Changing a nanobody, step by step, against a tRNA methyltransferase

Target, tRNA N(3)-methylcytidine methyltransferase from Pentapetalae (the sequence may be one domain of it): MAAAISVTPLVPYNRKRRPSAVKLRCYNGVEEDRKQWEKFYKRHQNKFFKDRHYLEKDWGHYFCHPKVLLEAGCGAGNTIFPLAKKYPQLYIHACDFSHHAVTLVKSHPNFRKDQINVFVCNIAEENLCDHIMPASVDIVTLVFTLSAVSPEKMPIIIQNLGLVLKPNGHVLFRDYAIGDYAQTMLMNKNQVISENFYFRGDGTCSYYFSEDFLSRLFERAGFVVVDVNTYNKEIINRARNITMQRRWIRAVFRRP

Starting binder, a nanobody of 125 residues: QVQLQESGGGLVQAGGSLRLSCAASGRTSSIVNMGWFRQAPGKEREFVATINLRVDNTYYTDSVKGRFTISRDNAKNTVYLQMNSLKPDDTAVYYCAATDTARGPSYKESGYDYWGQGTQVTVSS

Predicted structure:
């Protein structure tokens, strides 16, 4: 996601009625955020094959037979379009709470109405069974989606996914991990909402997962933990002489 | 641009079997889902069965599970409904439905764009 690049000094503090940080960050420059969204999606479309190699390397065997896939939090399609191209036999459901994101998916050059069912849905509040046959999905991908949601809503989301998954269906999870460089930066900027949950500069939110928290979250919803791993990568910004420890978590859960 | 023609309806004794066929013509290569609905006299039209033609997933309403089977013949773009152990309550006009658009859920009428004229199934006691 490309955040708004314009940096404006914060408005002076209002002692009793200062605007809610959540409201301001969520709707900070709504018109400008929309323009940055369009720019962000265009840029990712141009780089989307490069950024998606890991899907084939790590998860390819989940996609290689005719299967029903749900991408929860599909954004502009950065995950579903590489998968649709590589695995044309997939039948894909894709949802996002953003009408704009869904519009971008429908207008994407590689969109095919006979393969991809894309729809607006807030999976924390709406029943996925209104859009997808119960117990019909083989694979759910949750890629940088759950971190954007407050922790107290995560159990409801996972339960919702369980309604549409087949018995023995899988959830493929990738998201931010505790100890990531970005987490440290957000803590240093005093952008904490609650434990491991932060505001970002673009008005969105991010949660940083531990393996234990993630595993318990899914287990409480009745899933079996198949695999949970934290991955580290050092990224060197030579112009700034900075070494950034990036950390992600990948996991696989199975609906019994 | 897709036309559906049902056949195989008729009169049958309770406990008997009947096989309905739905032949699709026109732009059939883009069809994603085909299904069956039925409407008994004085009742609303209800879902019976559906098949996703890309992945062969099937779904049935509870009252027909274990008795009815939906299947297909890709060479002819034909879908079948094999109806076994028929009951008087199965008496209805049976409609074939299809869509060329991935959408869901497939068990609702709103998930289908093309409809046949219907075929009468009458189950006598």
């Amino acid at each position: 996601m490309a955040a708004a690049i314009s940096v404006t000094p914060l408005v002076p503090y209002n002692r009793k009625r200062r605007p809610s940080a959540v409201k301001l960050r969520c709707y900070n420059g709504v018109e400008e955020d929309r323009k940055q969204w369009e720019k962000f999606y265009k840029r990712h479309q141009n780089k989307f094959f490069k950024d998606r190699h890991y899907l084939e390397k790590d998860w390819g065997h989940y996609f290689c037979h005719p299967k029903v896939l749900l991408e929860a939090g599909c954004g502009a399609g950065n995950t579903i379009f590489p998968l649709a191209k590589k695995y044309p036999q997939l039948y894909i459901h894709a949802c996002d709470f953003s009408h704009h994101a869904v519009t971008l998916v429908k207008s994407h050059p590689n969109f095919r109405k006979d393969q991809i069912n894309v729809f607006v849905c807030n999976i924390a509040e709406e029943n996925l069974c209104d859009h997808i046959m119960p117990a019909s999905v083989d694979i759910v991908t949750l890629v940088f989606t759950l971190s954007a949601v407050s922790p107290e809503k995560m159990p409801i989301i996972i339960q919702n996914l369980g309604l549409v998954l087949k018995p023995n269906g899988h959830v493929l999870f990738r998201d931010y991990a505790i100890g990531d460089y970005a987490q440290t930066m957000l803590m240093n900027k005093n952008q904490v909402i609650s434990e491991n949950f932060y505001f970002r500069g673009d008005g969105t939110c991010s949660y940083y997962f531990s393996e234990d928290f993630l595993s318990r979250l899914f287990e409480r919803a009745g899933f079996v933990v198949v695999d949970v791993n934290t991955y580290n990568k050092e990224i060197i910004n030579r112009a700034r002489n900075i070494t950034m420890q990036r950390r992600w978590i990948r996991a696989v859960f199975r609906r019994p | 641009q897709v036309q559906l023609q049902e056949s195989g309806g008729g009169l049958v004794q309770a406990g008997g079997s009947l096989r309905l066929s739905c032949a699709a013509s026109g732009r059939t290569s883009s069809i994603v889902n085909m299904g069956w609905f039925r409407q008994a006299p004085g009742k609303e039209r209800e879902f019976v069965a559906t098949i996703n033609l890309r992945v062969d997933n099937t779904y049935y309403t509870d009252s027909v599970k274990g008795r009815f089977t939906i299947s297909r013949d890709n060479a002819k773009n034909t879908v079948y409904l094999q109806m076994n152990s028929l009951k008087p309550d199965d008496t209805a006009v049976y409609y074939c439905a299809a869509t060329d658009t991935a959408r869901g859920p497939s068990y609702k009428e709103s998930g289908y764009d093309y409809w046949g004229q219907g075929t009468q199934v009458t189950v006598s006691s």

Residues are numbered sequentially along each chain. No assay was run here: the structures and the effects on binding are all a model's predictions.

The site on the target is mixed. Y91 sits near its middle, with P66, K67 and V68 on one side and the loop residues P88 to L90 close by. K113, D114 and Q115 supply charge and polarity, while C129 to M133 form a patch with a greasy end at I132 and M133. The nanobody meets this with its three binding loops, CDR1, CDR2 and CDR3. At the start, V32 in CDR1 packed against Y91 and D114, R54 in CDR2 reached P88, Y91 and Q115, and D100 in CDR3 formed a salt bridge with K113. Each step below changed a few binder residues in the working design, meaning the best one so far.

The first step was T50F + V55M + D100Y. In CDR2, T50 only grazed the target's M133, and V55 packed against P66 and V68. In CDR3, D100 held its salt bridge with K113. With T50F + V55M + D100Y, the binder is predicted to hold the target much less tightly, so the starting design remained the working design. The model could not place the new side chains reliably. Tyrosine has no negative charge to offer K113, which may be part of the reason, but the three changes can't be separated.

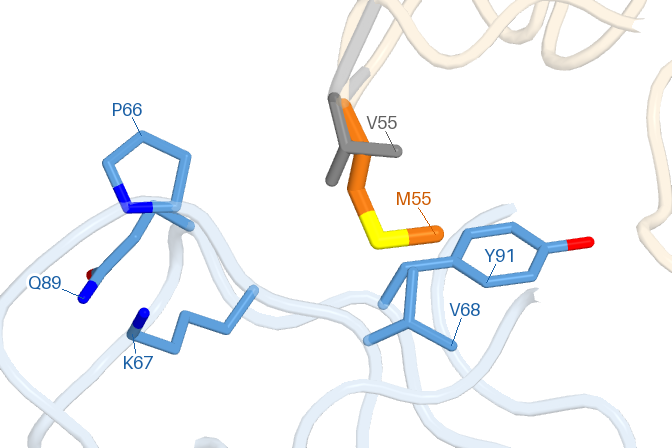
V55M, with the new side chain in orange laid onto the earlier design's pose, the old one in gray, and the target's P66, K67, V68, Q89 and Y91 in blue. Only one of the repeated predictions is pictured each time, with dashes for its possible hydrogen bonds; the text follows the consensus of the predictions, so the two can differ.

The next step paired R54D with P105I. R54's side chain hydrogen-bonded to the backbone of P88 and packed on Y91 and Q115. P105, in CDR3, lay against D130, H131 and M133. With R54D + P105I, the binder may well bind the target far less avidly, by the model's estimate, and the working design was kept. Again no trustworthy placement emerged. R54D swaps a long, positive side chain for a short, negative one, a likely handicap beside the target's D114.

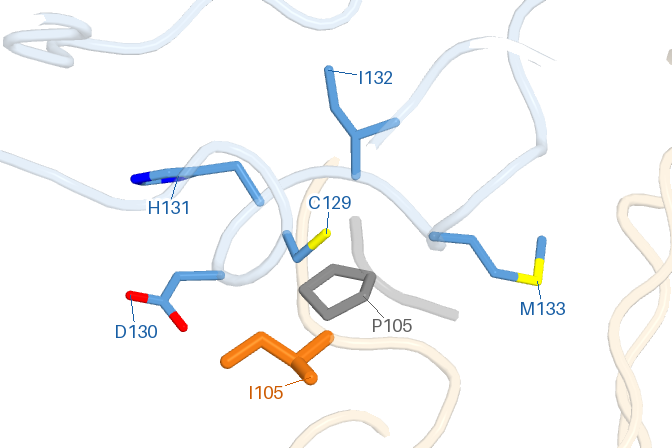
P105I beside the target's C129, D130, H131, I132 and M133.

R54 was changed again in R54T + T101N, this time to a short, uncharged residue. T101, in CDR3, made only light contact with K113. R54T + T101N is predicted to make binding much weaker, and the working design did not change. The new contacts could not be resolved. Threonine is probably too short to replace arginine's reach across P88, Y91 and Q115, though T101N may have contributed.

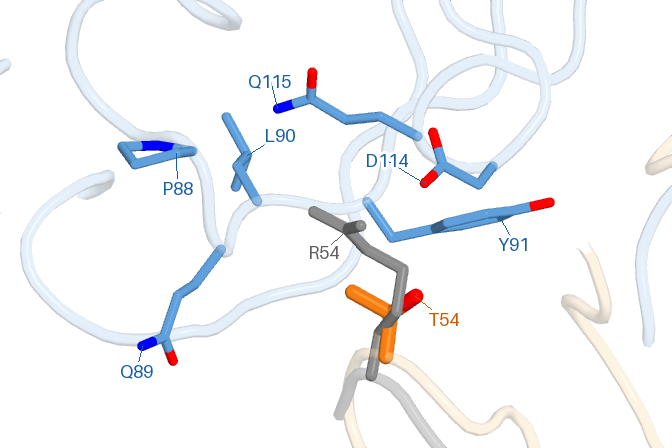
R54T beside the target's P88, Q89, L90, Y91, D114 and Q115.

Then came G104Y + P105W, two neighbors in CDR3. G104 brushed N117, D130 and H131, and P105 packed on D130, H131 and M133. Per the model, G104Y + P105W probably lowers affinity for the target by a wide margin, so neither was carried forward. The model gave no dependable position for either ring. Two bulky side chains in place of a glycine and a proline may simply be too much for this spot.

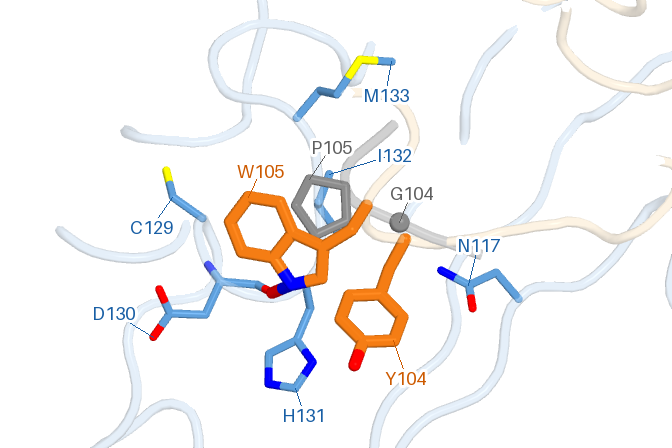
G104Y and P105W beside the target's N117, C129, D130, H131, I132 and M133.

T101K + S106Y stayed in CDR3. T101 skimmed K113, and S106 packed on M133. With T101K + S106Y, the binder appears, in the prediction, to bind the target much less tightly, and the working design stood. No reliable contacts were left to read. A lysine at 101 would bring positive charge toward the already positive K113, one plausible cost; the share owed to S106Y is unknown.

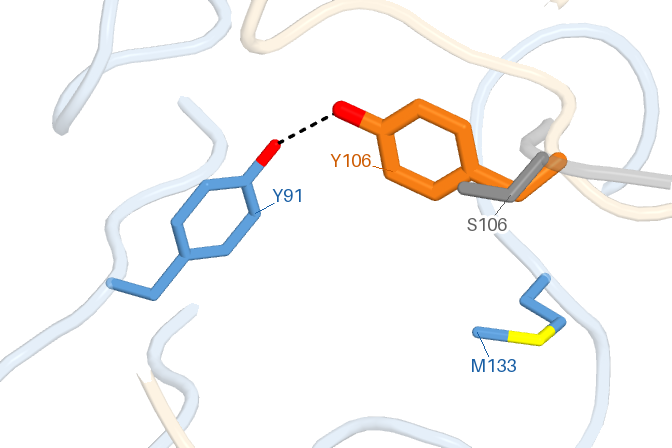
S106Y beside the target's Y91 and M133.

S30D + N33F + N52L turned to the other two loops. In CDR1, S30 lightly touched D114 and N33 lightly touched Y91; in CDR2, N52 packed on Y91. With S30D + N33F + N52L, the binder may well bind the target more avidly, the model suggests, and all three changes entered the working design. L52 still packed on Y91, F33 still only grazed it, and R54 added Q89. There were losses too: V55 let go of V68, and Y107 lost a hydrogen bond to the backbone of C129. Greasier side chains near an aromatic ring are a reasonable explanation. D30 is harder to credit, since it sits near D114, which carries the same charge.

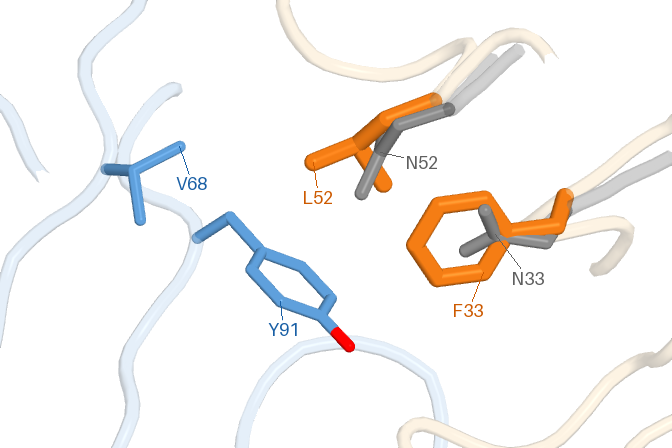
N33F and N52L beside the target's V68 and Y91.

V55T + D100Y was built on that new design. V55 now packed on P66 and K67, and D100 still paired with K113. V55T + D100Y is predicted to make binding weaker, and the working design was unchanged. T55 kept both of its neighbors, while Y100 merely brushed K113 and D114. Losing the salt bridge is the likeliest cause, even though F33 gained packing on Y91, F47 on M133 and T101 on K113.

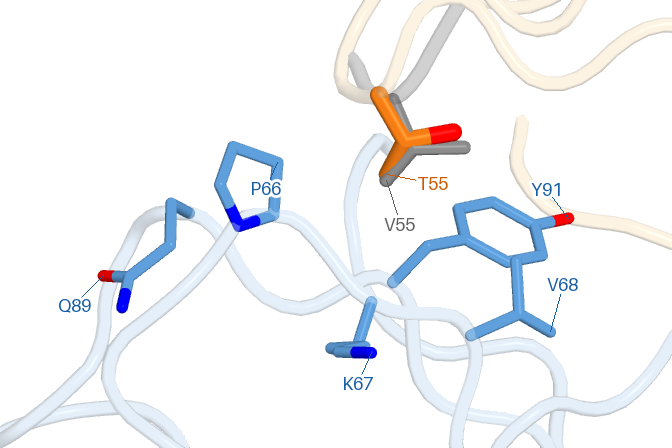
V55T beside the target's P66, K67, V68, Q89 and Y91.

R54I + Y59I + Y107K altered three contact residues. In the working design R54 was busy: a salt bridge with D114, hydrogen bonds to the backbone of P88 and D114, and packing on Q89, Y91 and Q115, despite like charge from nearby R112. Y59, in CDR2, packed on M133 and S136, and Y107, in CDR3, on M133. Per the model, R54I + Y59I + Y107K probably lowers affinity for the target severely, so all three were dropped. The resulting pose was too uncertain to interpret. Isoleucine can't form a salt bridge with D114, which may explain some of the loss.

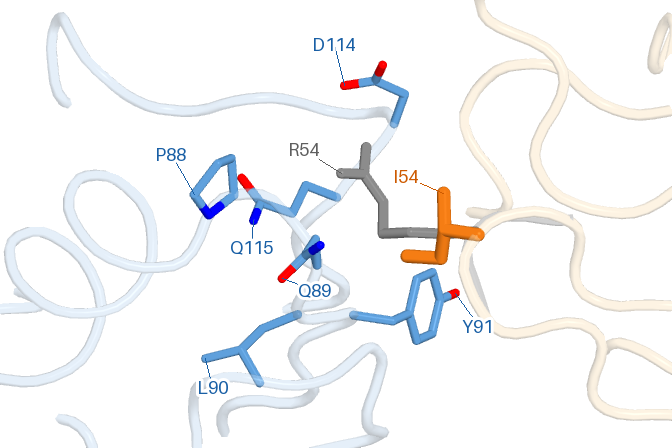
R54I, laid onto the earlier design's pose, with the target's P88, Q89, L90, Y91, D114 and Q115.

Y59T + D100K came next, removing the tyrosine that packed on M133 and S136 and reversing the charge of the residue paired with K113. With Y59T + D100K, the binder is predicted to bind the target much less tightly, and the working design was retained. T59 kept M133 but lost S136, and K100 had no lasting contact with the target. Lysine facing lysine should repel, a sensible reason for K100 to lose its place.

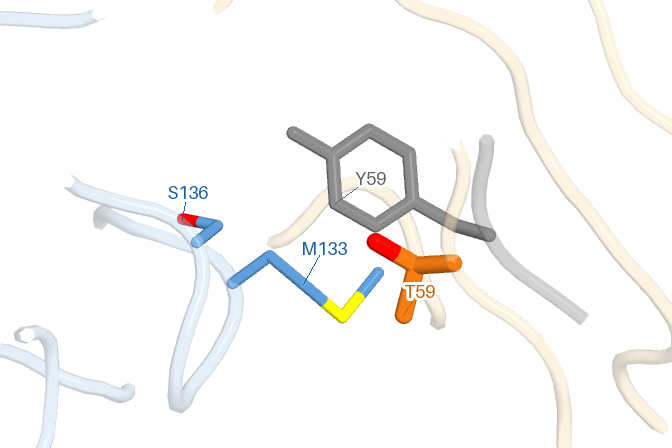
Y59T beside the target's M133 and S136.

Y59N + Y107M replaced both tyrosines that packed on M133; Y59 also covered S136. With Y59N + Y107M, the binder may well bind the target less avidly, according to the model, and the tyrosines stayed. N59 and M107 both still packed on M133, and N57 picked up a hydrogen bond to the backbone of S136. The contacts alone don't account for the drop, though the loss of two broad aromatic rings could.

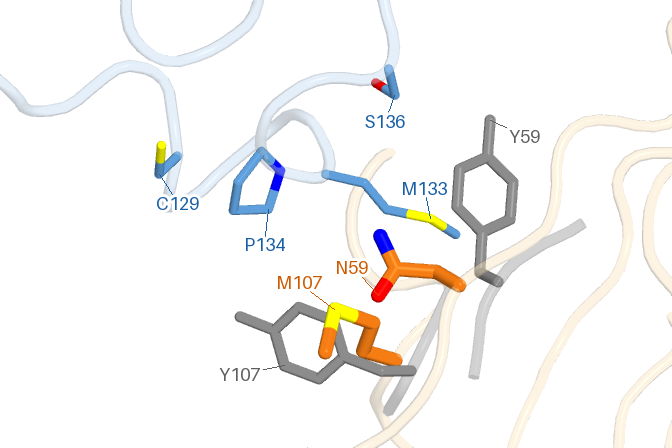
Y59N and Y107M beside the target's C129, M133, P134 and S136.

L52N + N57S put asparagine back at 52, where leucine packed on Y91, and shortened N57, which hydrogen-bonded to K166. L52N + N57S is predicted to make binding weaker, so the working design kept L52 and N57. N52 still packed on Y91, and S57 only grazed V68 and K166. F33 gained packing on Y91, and A102 on Q115. A polar side chain is probably a poorer partner for Y91 than leucine, but this pair doesn't isolate that effect.

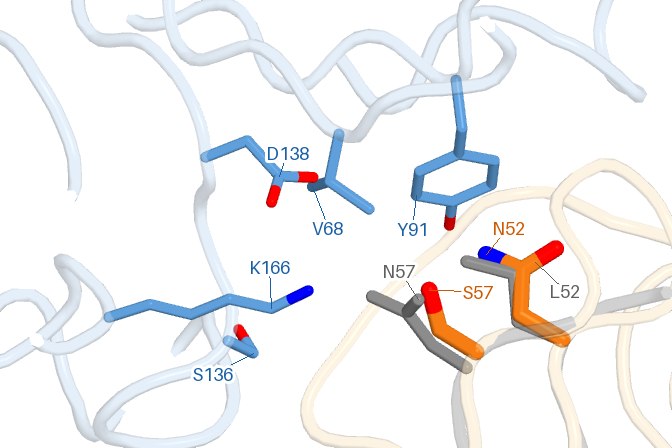
L52N and N57S beside the target's V68, Y91, S136, D138 and K166.

F33L + L52H + V55F reshuffled the greasy side chains. F33 grazed Y91, L52 packed on it, and V55 packed on P66 and K67. Per the model, F33L + L52H + V55F probably lowers affinity for the target greatly, and the working design was left alone. The side chains had no settled position. Phenylalanine may be too large where V55 sat, and histidine is more polar than leucine, but either idea is tentative.

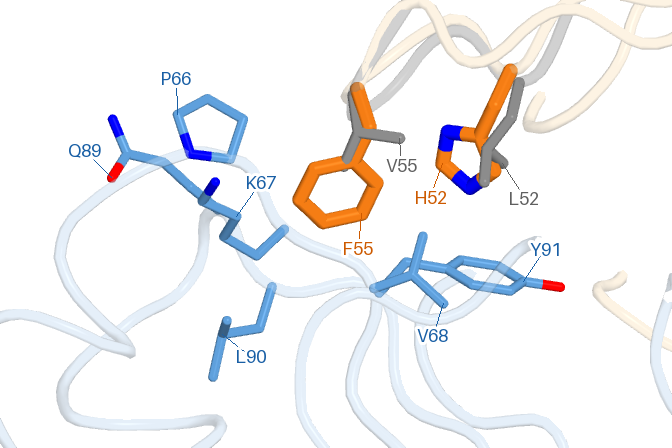
L52H and V55F, laid onto the earlier design's pose, with the target's P66, K67, V68, Q89, L90 and Y91.

P105L + E109P returned to CDR3. P105 packed on D130 and H131, while E109 had no lasting contact with the target. With P105L + E109P, the binder appears, in the model, to bind the target more tightly, and both changes joined the working design. L105 covered I132 and M133 as well as D130 and H131, and the backbone of G104 gained a hydrogen bond with that of M133. Leucine's larger greasy side chain suits I132 and M133. P109 still touched nothing steadily, so its part is unclear.

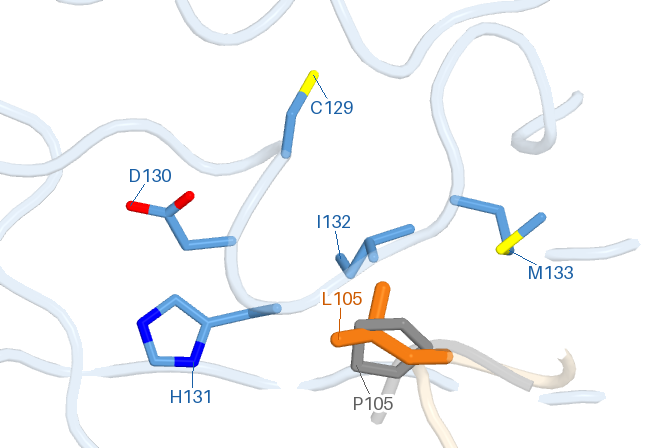
P105L beside the target's C129, D130, H131, I132 and M133.

V32I + G104A made two small additions of bulk. V32 packed on Y91 and D114, and G104 held its new backbone bond with M133. With V32I + G104A, the binder may well bind the target far less avidly, the prediction runs, so the working design kept V32 and G104. I32 made the same contacts as before. A104 packed on H131 but lost the bond with M133, and R54 lost its packing on Q89 and its bond to the backbone of D114. Even alanine's small side chain may be too much at 104.

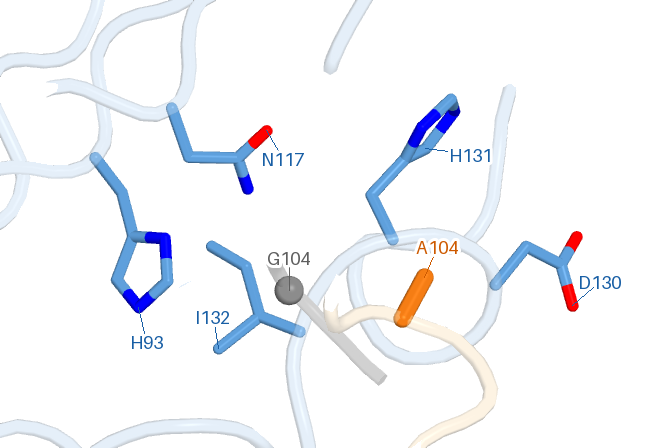
G104A beside the target's H93, N117, D130, H131 and I132.

G104A was tried again, now with S106G. G104 still had its backbone bond with M133, and S106 just touched that same residue. G104A + S106G is predicted to make binding much weaker, and both were set aside. This time A104 kept the bond and packed on H131 and I132, so losing that bond can't be the whole story at 104. L105, however, lost its packing on I132 and M133, which fits added bulk next door disturbing it.

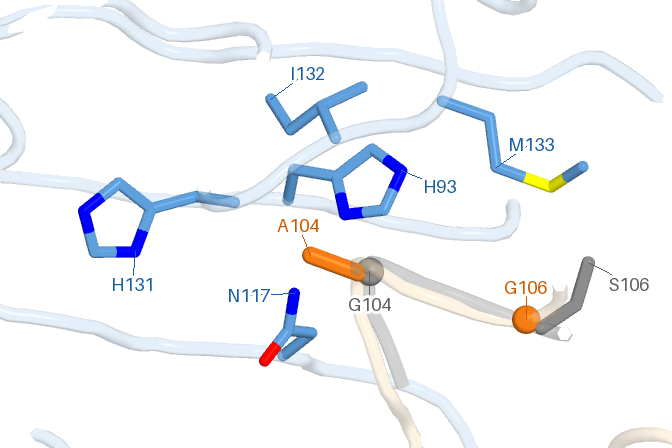
G104A and S106G beside the target's H93, N117, H131, I132 and M133.

L52Y + R103L followed. L52 packed on Y91, and R103, in CDR3, formed a hydrogen bond to Y91 through its own backbone. Per the model, L52Y + R103L probably lowers affinity for the target by a large amount, and the working design held. No believable pose came out, so the contacts offer no explanation. Tyrosine's bulk at 52 is one suspect; R103L leaves a backbone in place, so its effect is harder to guess.

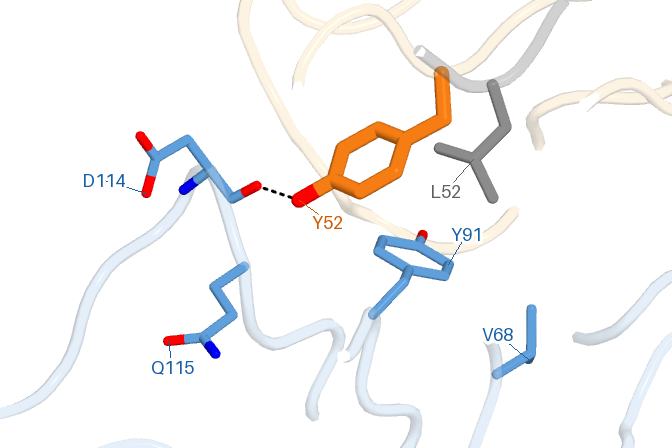
L52Y beside the target's V68, Y91, D114 and Q115.

N57S + S106V brought back serine at 57. N57 by now only grazed V68, S136 and K166, and S106 grazed M133. With N57S + S106V, the binder is predicted to bind the target more tightly, and both changes were adopted. S57 still brushed V68 and K166, V106 packed on M133, and F33 now packed on Y91. A greasy valine suits methionine better than serine does, a likely source of the gain, though the pair was never split.

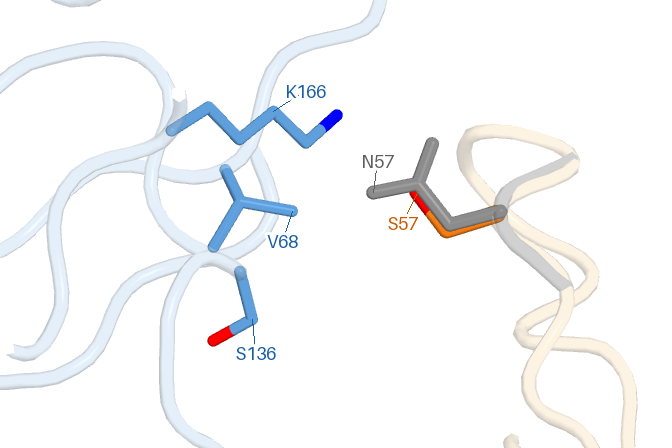
N57S beside the target's V68, S136 and K166.

That ended the run, and this last working design is the best overall. It carries S30D, N33F, N52L, N57S, P105L, S106V and E109P, and is predicted to bind far more strongly than the start, with a confidently modelled interface.

Final binder: QVQLQESGGGLVQAGGSLRLSCAASGRTSDIVFMGWFRQAPGKEREFVATILLRVDSTYYTDSVKGRFTISRDNAKNTVYLQMNSLKPDDTAVYYCAATDTARGLVYKPSGYDYWGQGTQVTVSS

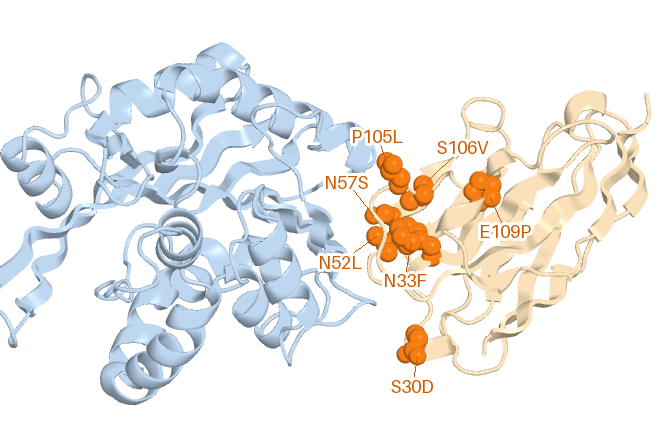
The whole final complex, with the target in pale blue, the binder in pale orange, and the side chains that differ from the start as orange spheres.

What does this target want from a binder? The predictions favor a greasy center facing Y91: leucine at 52, supported by phenylalanine at 33 and valine at 32. Asparagine, histidine and tyrosine at 52 all came in weaker designs, though always with other changes. Beside that center they favor a long, positive residue at 54, able to reach P88 and Q115 and pair with D114; aspartate, threonine and isoleucine there all accompanied large predicted losses. They also favor a negative residue at 100 to pair with K113, rather than tyrosine or lysine.

Around I132 and M133, the predictions favor leucine at 105 and valine at 106, with tyrosines kept at 59 and 107. Position 104 looks best left as glycine, since both alanine and tyrosine came with large losses. Valine at 55 also seems worth keeping, as methionine, threonine and phenylalanine all appeared in weaker designs. Serine at 57 looks acceptable in the right company: it appeared in one weaker design and in the best one.

Some caution is due. Almost every change came with a partner, so these are leanings rather than proofs. The parts played by D30 and P109 are the least certain: one sits near a like charge, and the other has no steady contact with the target.